Tuning a minibinder against small ribosomal subunit protein uS15

Target, uS15: MARMHTRKKGKSGSRRPIARIPPSWVQYSKDDISGLVLKFANEGKNPAQIGQILRDEYGIPSTKVIAGKTVSQILKDASQLGKFPPDLISLIKSAVNLRKHLKENPRDLSNKRELSNTESKIRRLVRYYHEVKKLPRDWYYEPEKAALLVK

Starting binder: MSLEEIREMMINLIIMAIFSGDPEKYMRKYRILRAYREAMGGGDEEDDEELEELLELYYYYYQ

A model of the two together, with the target as the first chain:
Amino acid sequence: MARMHTRKKGKSGSRRPIARIPPSWVQYSKDDISGLVLKFANEGKNPAQIGQILRDEYGIPSTKVIAGKTVSQILKDASQLGKFPPDLISLIKSAVNLRKHLKENPRDLSNKRELSNTESKIRRLVRYYHEVKKLPRDWYYEPEKAALLVK
Amino acid sequence: MSLEEIREMMINLIIMAIFSGDPEKYMRKYRILRAYREAMGGGDEEDDEELEELLELYYYYYQ
């Protein structure tokens, strides 16, 4: 079966209007689009395939119109999602768990000492990360906030 | 990345935001991960108790 395509004369006039505004009841925020992009990338789809799926199955004509970023830019930005200090987070979680146990067992001197040791480790690690510029200077461990995580 | 790994990263980002002078830096990443988790079929409230408690505390400090 033969297919024909038509063109206009050689000047560059052949393009659709851009700036397609999504219908008012389409509820894809830029975060929703980023989430879909990450889902399909996790399934092994390349950026071209992801863009096609978003267009064909989700009615999203261009991620740039809604999210302000191309699929490739979304994936590049997503590679930074896991960049936080896992050792610091582990220590903070330990301190919160120790505070939870001490709330129920306030006379447990072993846990009380361990909490003190853990918070000292947190303070030293935060100082180190400030020195090497892996944490902003306005990031600060506050035991008062950690105590409120327990209620 | 599994649903459990995404949930753990979401918890970690809220913790980082709570102690930050610029919490929005971390909360932008949290919202992307939340949308990713929802796209993968996650988000059951029964599994989310820890997240809900952390979010309540975050909004207490920053709202």

Every structure here, and every gain, loss or tie, is computed rather than measured.

Round 1. What does F19Y + Y61T do to the starting binder? Prediction: it ranks worse. Binder Phe19, on helix 1, lies along the target stretch from Trp139 to Ala146. Tyr19 instead hydrogen-bonds to target Arg99, and the binder settles in a different position, losing backbone hydrogen bonds to target Asp138, Tyr140 and Lys145. On helix 3, the shorter Thr61 no longer reaches target Leu148.

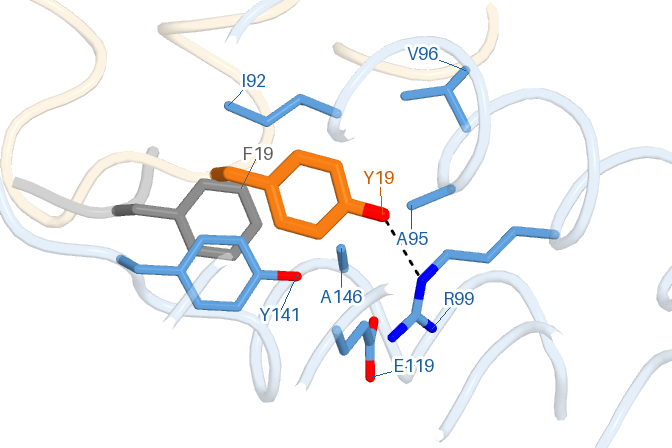
F19Y near target Ile92, Arg99 and Tyr141, with the old side chain gray, the new one orange and target residues blue. Each close-up shows one of several predicted models, with close polar atoms joined by dashes; the text counts only contacts that most of the models share.

Round 2. How does F19L + A39V + E56D + Y61F fare? Prediction: far worse, with no reliable placement on the target. Leucine lacks the broad aromatic face of binder Phe19, a possible cause, though any of the swaps could contribute.

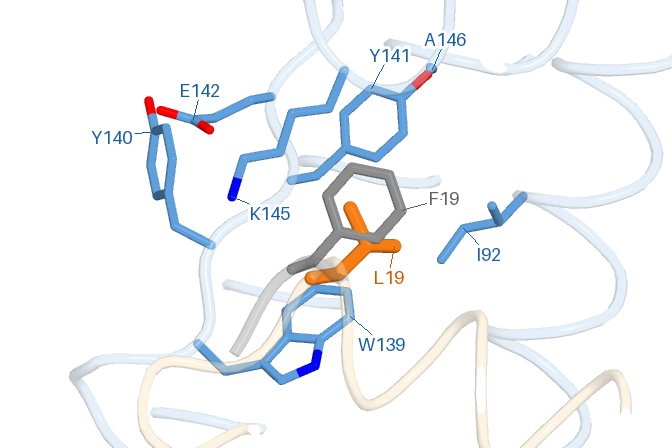
F19L overlaid on the earlier pose, beside target Trp139, Tyr141 and Lys145.

Round 3. What about I11L + Y36M + L57I + Y61L? Prediction: this ranks better and becomes the working design. On binder helix 2, Tyr36 lay against target Leu38 and Lys39, while flexible Met36 fits along Ser34, Gly35 and Leu38. Binder Ile57 and Leu61 keep their predecessors' partners among target Lys145, Leu148 and Leu149, and Leu11 makes no lasting contact. Binder Tyr60 now meets target Leu148, and binder Glu38 no longer sits near the like-charged target Asp32. Snugger packing and less repulsion may both help, but no single swap can be credited.

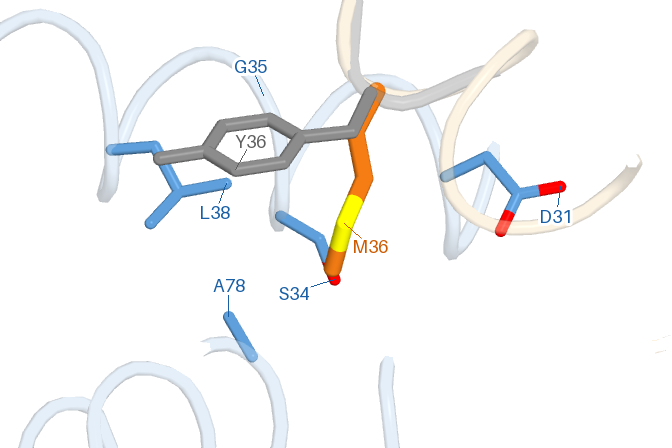
Y36M beside target Ser34, Gly35 and Leu38.

Round 4. Where does N12S + G21R + K29Y + L51E land? Prediction: it ranks far worse. Binder Asn12 rests against target Phe84 and Ile89 and hydrogen-bonds to Lys93; the shorter serine does neither. Binder Arg21 gains contact with target Tyr140 and binder Tyr29 bonds to target Asp77, apparently too little to compensate. Binder Glu51 stays off the interface.

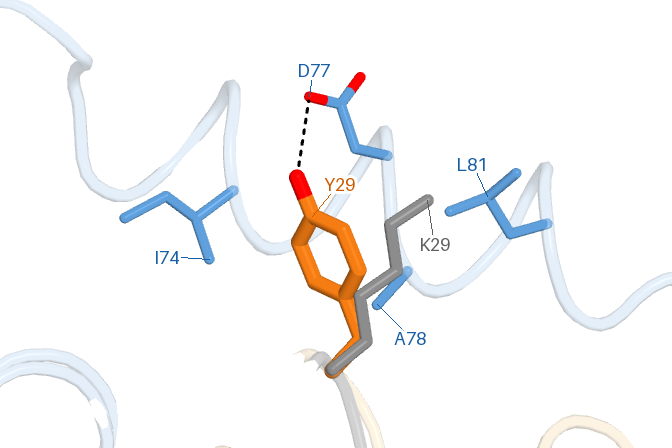
K29Y beside target Asp77, Ala78 and Leu81.

Round 5. What follows from K29E + Y30E? Prediction: a worse rank. Binder Lys29 leans on target Leu81, presumably through its long carbon chain, whereas glutamate only brushes target Gln80. Binder position 30 has no persistent partner before or after, so any effect there is probably indirect.

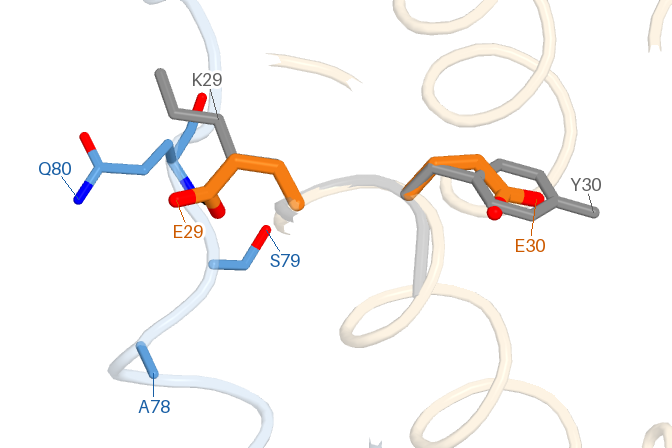
K29E + Y30E near target Ala78, Ser79 and Gln80.

Round 6. How does I6M + F19S + L33V + A35G compare? Prediction: it ranks far worse, and the modelled complex is uncertain. The binder side chains that met target Trp139 (Phe19), Leu81 (Leu33) and Asp31 (Ala35) all shrink, which plausibly strips away packing. Glycine may also loosen helix 2.

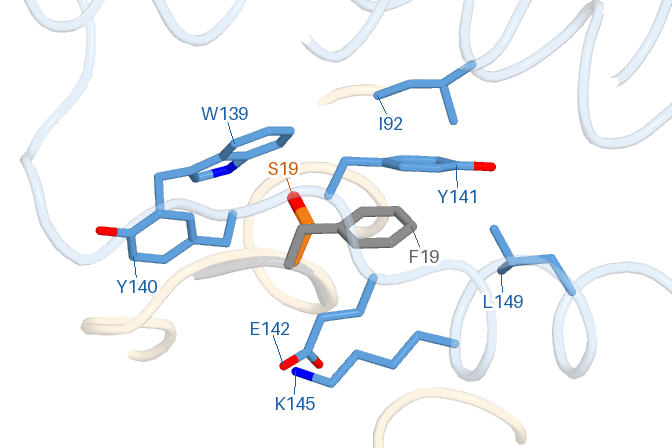
F19S overlaid on the earlier pose, beside target Trp139, Tyr141 and Leu149.

Round 7. What happens with I15K + F19H? Prediction: far worse, with no dependable binding geometry. Binder Ile15 lay against target Lys93, so lysine there could bring like charges together. Histidine keeps a ring at binder position 19, but a smaller, more polar one that may suit the greasy surface less.

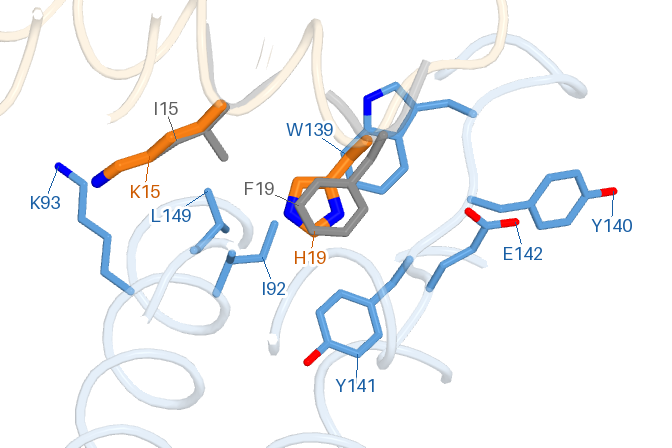
F19H + I15K overlaid on the earlier pose, near target Ile92, Lys93 and Trp139.

Round 8. What does N12L + S20K + K25I + M40Y bring? Prediction: a far worse rank. Binder Leu12 keeps asparagine's contacts with target Phe84 and Ile89 but cannot hydrogen-bond to Lys93. Binder Tyr40 bonds to target Asn42 and the Lys39 backbone, yet gives up methionine's contacts with Gly35 and Leu38. Binder positions 20 and 25 remain peripheral, and the backbone bond from binder Gly21 to target Asp138 disappears.

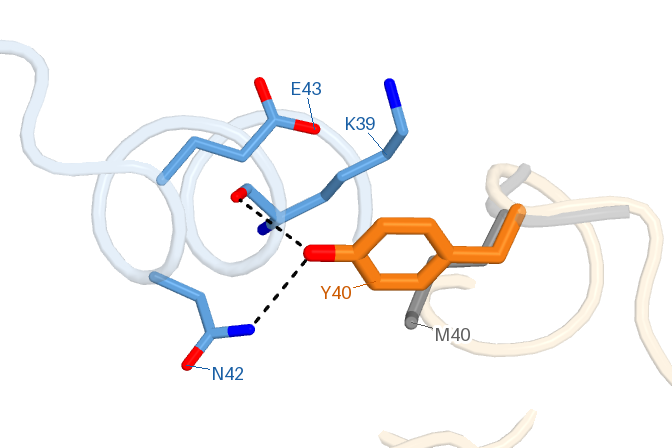
M40Y beside target Lys39, Asn42 and Glu43.

Round 9. How does F19W + S20L do? Prediction: it ranks far worse and cannot be placed with confidence. Binder Ser20 only grazed target Asp138 and Trp139. Enlarging it and its neighbor together might crowd the end of helix 1, but there are no contacts to confirm that.

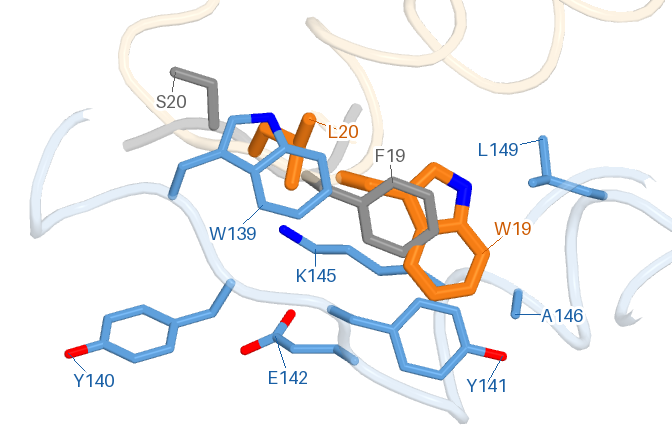
F19W + S20L overlaid on the earlier pose, near target Trp139, Tyr140 and Tyr141.

Round 10. And F19W + L61E? Prediction: this ranks far worse. Binder Trp19 keeps phenylalanine's partners, adds target Ile92 and bonds to the Glu142 backbone. Binder Glu61, however, loses leucine's contact with target Leu148. A charge beside that hydrophobic patch may be costly, although tryptophan cannot be cleared of blame.

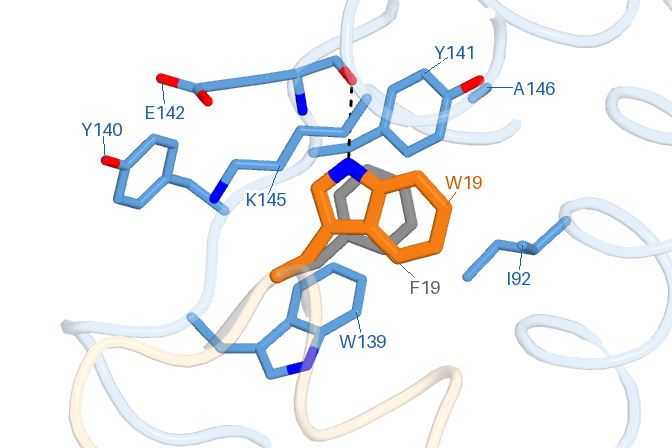
F19W among target Ile92, Trp139, Tyr141 and Lys145.

Round 11. What comes of I15V + I32W? Prediction: the pair ranks far worse. Binder Trp32 keeps isoleucine's contact with target Leu81, reaches Ser34 and Ala78, and hydrogen-bonds to Asp31. But the smaller binder Val15 falls away from target Lys93, and binder Asn12 loses its bond to that lysine. Those losses may outweigh the added surface.

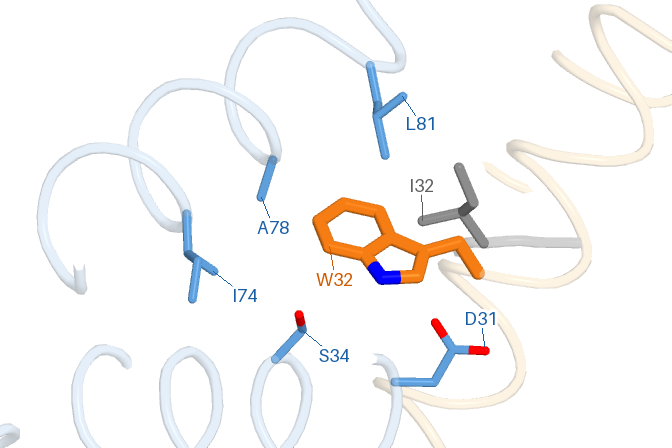
I32W beside target Asp31, Ser34 and Leu81.

Round 12. How does F19Y + I57L rank? Prediction: worse than the working design. Binder Leu57 touches target Leu148 and Leu149 just as isoleucine does. Binder Tyr19 this time stays by target Trp139 but loses Ala146 and Leu149, suggesting that the extra hydroxyl is awkward to accommodate.

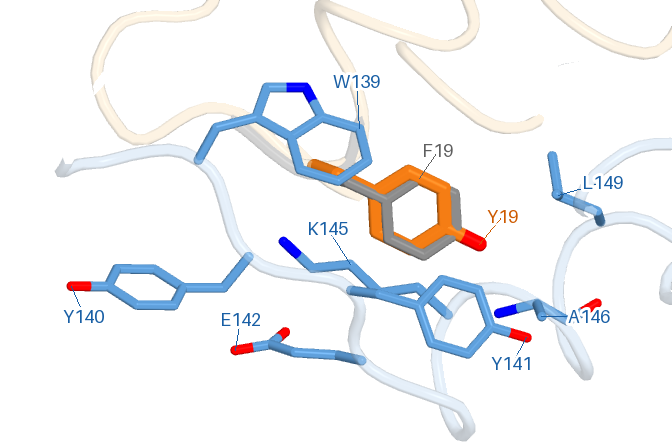
F19Y beside target Trp139, Tyr141 and Lys145.

Round 13. What is the effect of M16V + F19M + K25R + Y26N? Prediction: it ranks far worse. Binder Val16 loses methionine's reach to target Pro85 and Ile89. Binder Met19 and Asn26 both leave target Trp139, which the aromatic rings had touched. The binder moves, giving up hydrogen bonds to target Lys93 and Lys145, and a new salt bridge from binder Arg25 to target Asp138 seems poor compensation.

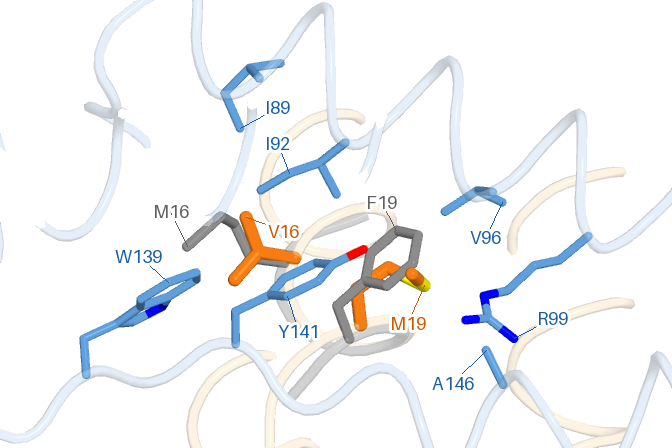
F19M + M16V near target Ile89, Ile92 and Trp139.

Round 14. Where does E8A + A39K stand? Prediction: far worse, and no trustworthy complex emerges. Alanine cannot form the salt bridge that binder Glu8 made with target Lys93. Lysine also puts a long, charged chain where the small binder Ala39 sat against target Gly35. Either could be responsible.

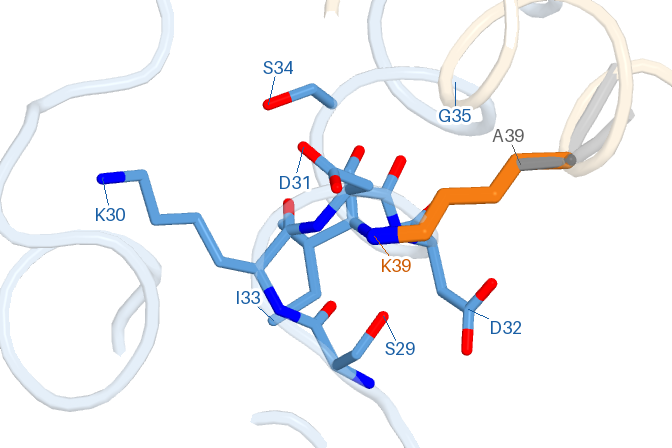
A39K overlaid on the earlier pose, near target Asp31, Asp32 and Gly35.

Round 15. What does F19I + K29R do? Prediction: the design ranks worse. Binder Arg29 preserves lysine's contact with target Leu81. Binder Ile19 still meets target Trp139, Tyr141, Ala146 and Leu149, but loses Glu142, Lys145 and the backbone bond to Tyr140. A branched side chain seems to cover this site less fully than a flat ring.

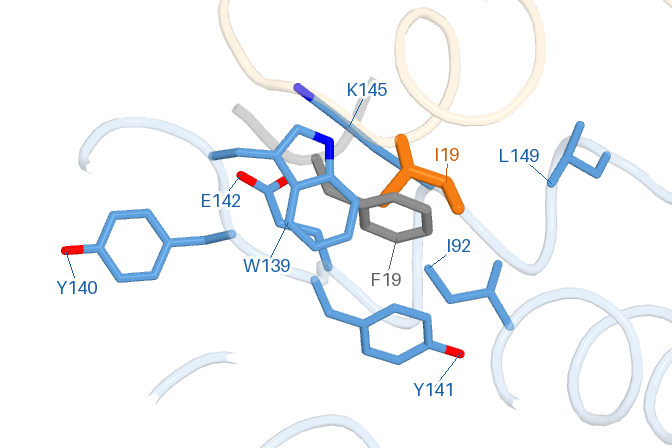
F19I beside target Trp139, Tyr141 and Leu149.

Round 16. What about E38R + G43P? Prediction: it ranks better and takes over as the working design. Neither binder position holds a lasting contact before or after, so contacts do not explain the gain. Proline may stiffen the loop after helix 2, and arginine may suit the acidic target Asp32, which binder Glu38 approaches in some models.

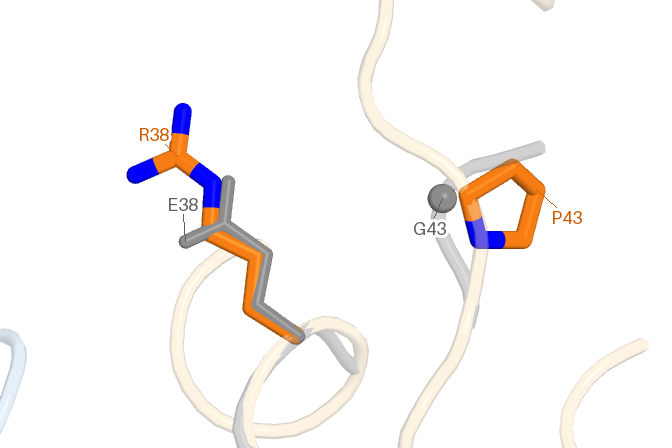
G43P + E38R, with no target residue near enough to draw.

Round 17. How does I32Q + A35N + M40Q + E53K fare? Prediction: a worse rank results. Binder Asn35 gains a hydrogen bond to target Asp31, Gln32 moves from target Ser34 to Leu81, and Gln40 stays by target Lys39 while adding Leu38. In the current working design, binder Glu53 forms a salt bridge with target Lys151, which lysine cannot. That loss, or a more polar helix 2, may explain the drop.

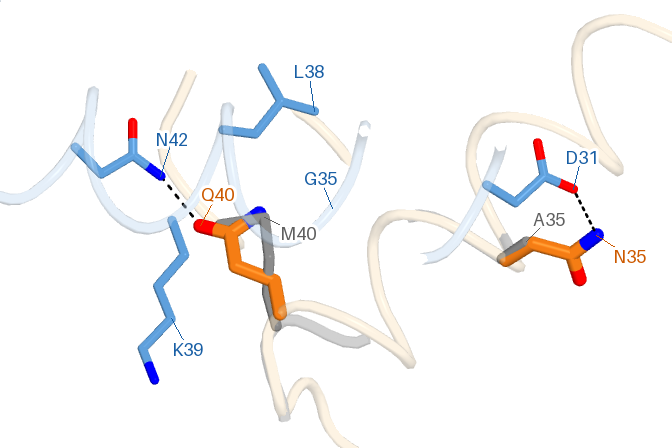
M40Q + A35N near target Asp31, Leu38 and Lys39.

Round 18. What happens with M1H + M16E? Prediction: it ranks far worse, without a credible docking position. Binder Met1 bonded to target Asn42 through its backbone, which histidine could also do. Binder Met16 nestled among target Phe84, Pro85, Ile89 and Trp139, so a charge in that hydrophobic cluster is the likelier problem.

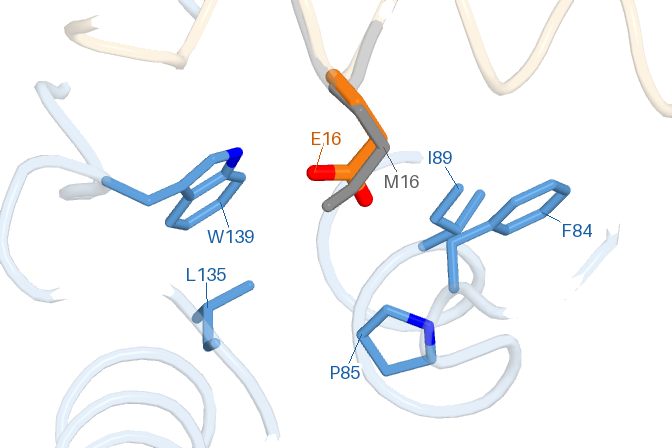
M16E overlaid on the earlier pose, among target Phe84, Pro85, Ile89 and Trp139.

Round 19. How does L13F + I15M + D22Y + E53K compare? Prediction: it ranks worse. Binder Phe13 extends its contacts to target Leu81, and binder Met15 to target Ile89 and Ile92, while Tyr22 only skims target Asp138. Binder Lys53 trades the salt bridge with target Lys151 for a bond to its backbone. E53K is shared with round 17, making it a suspect, though it is never tested alone.

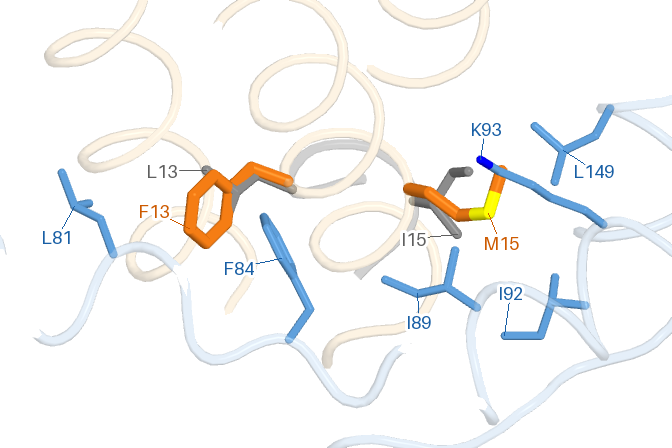
I15M + L13F near target Leu81, Phe84, Ile89 and Ile92.

The best design overall is that of round 16, carrying I11L + Y36M + E38R + G43P + L57I + Y61L. It ranks far better than the start, and its interface is predicted with confidence.

Final binder: MSLEEIREMMLNLIIMAIFSGDPEKYMRKYRILRAMRRAMGGPDEEDDEELEELLEIYYYLYQ

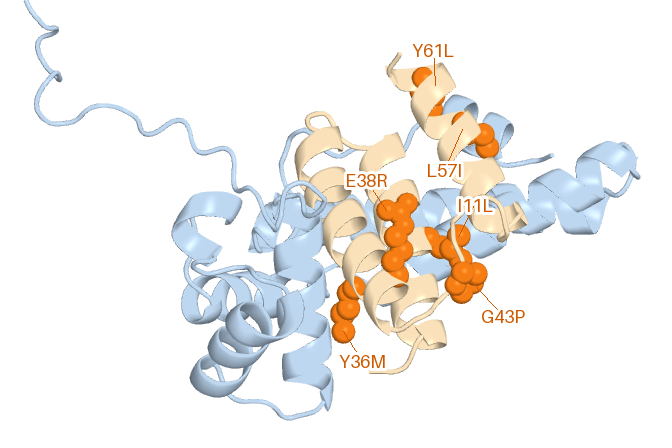
The final complex, with the target pale blue, the binder pale orange and side chains changed from the start as orange spheres.

What does uS15 want from a binder? Since swaps always come in groups, the lessons are inferences. The predictions favor a hydrophobic center on binder helix 1, with Met16 among target Phe84, Pro85, Ile89 and Trp139, and Phe19 spanning target Trp139 to Leu149. Every variant replacing either ranks worse. They also favor binder Glu8, Asn12 and Ile15 around target Lys93, offering a negative charge, a hydrogen bond and nonpolar contact.

On binder helix 2, the favored design has Lys29 and Leu33 against target Leu81, Arg31 paired with target Asp31, and Met36, a small Ala39 and Met40 along target Gly35 to Asn42. On helix 3, it has aliphatic Ile57 and Leu61 by target Leu148 and acidic Glu53 by target Lys151. Away from direct contact, binder Arg38 and Pro43 are favored as a pair.

The predictions argue against putting charges on hydrophobic patches, facing target lysines with more lysine, or giving up the backbone bonds to target Asp138, Tyr140 and Lys145. Extra contacts from bulkier side chains do not appear to repay such losses.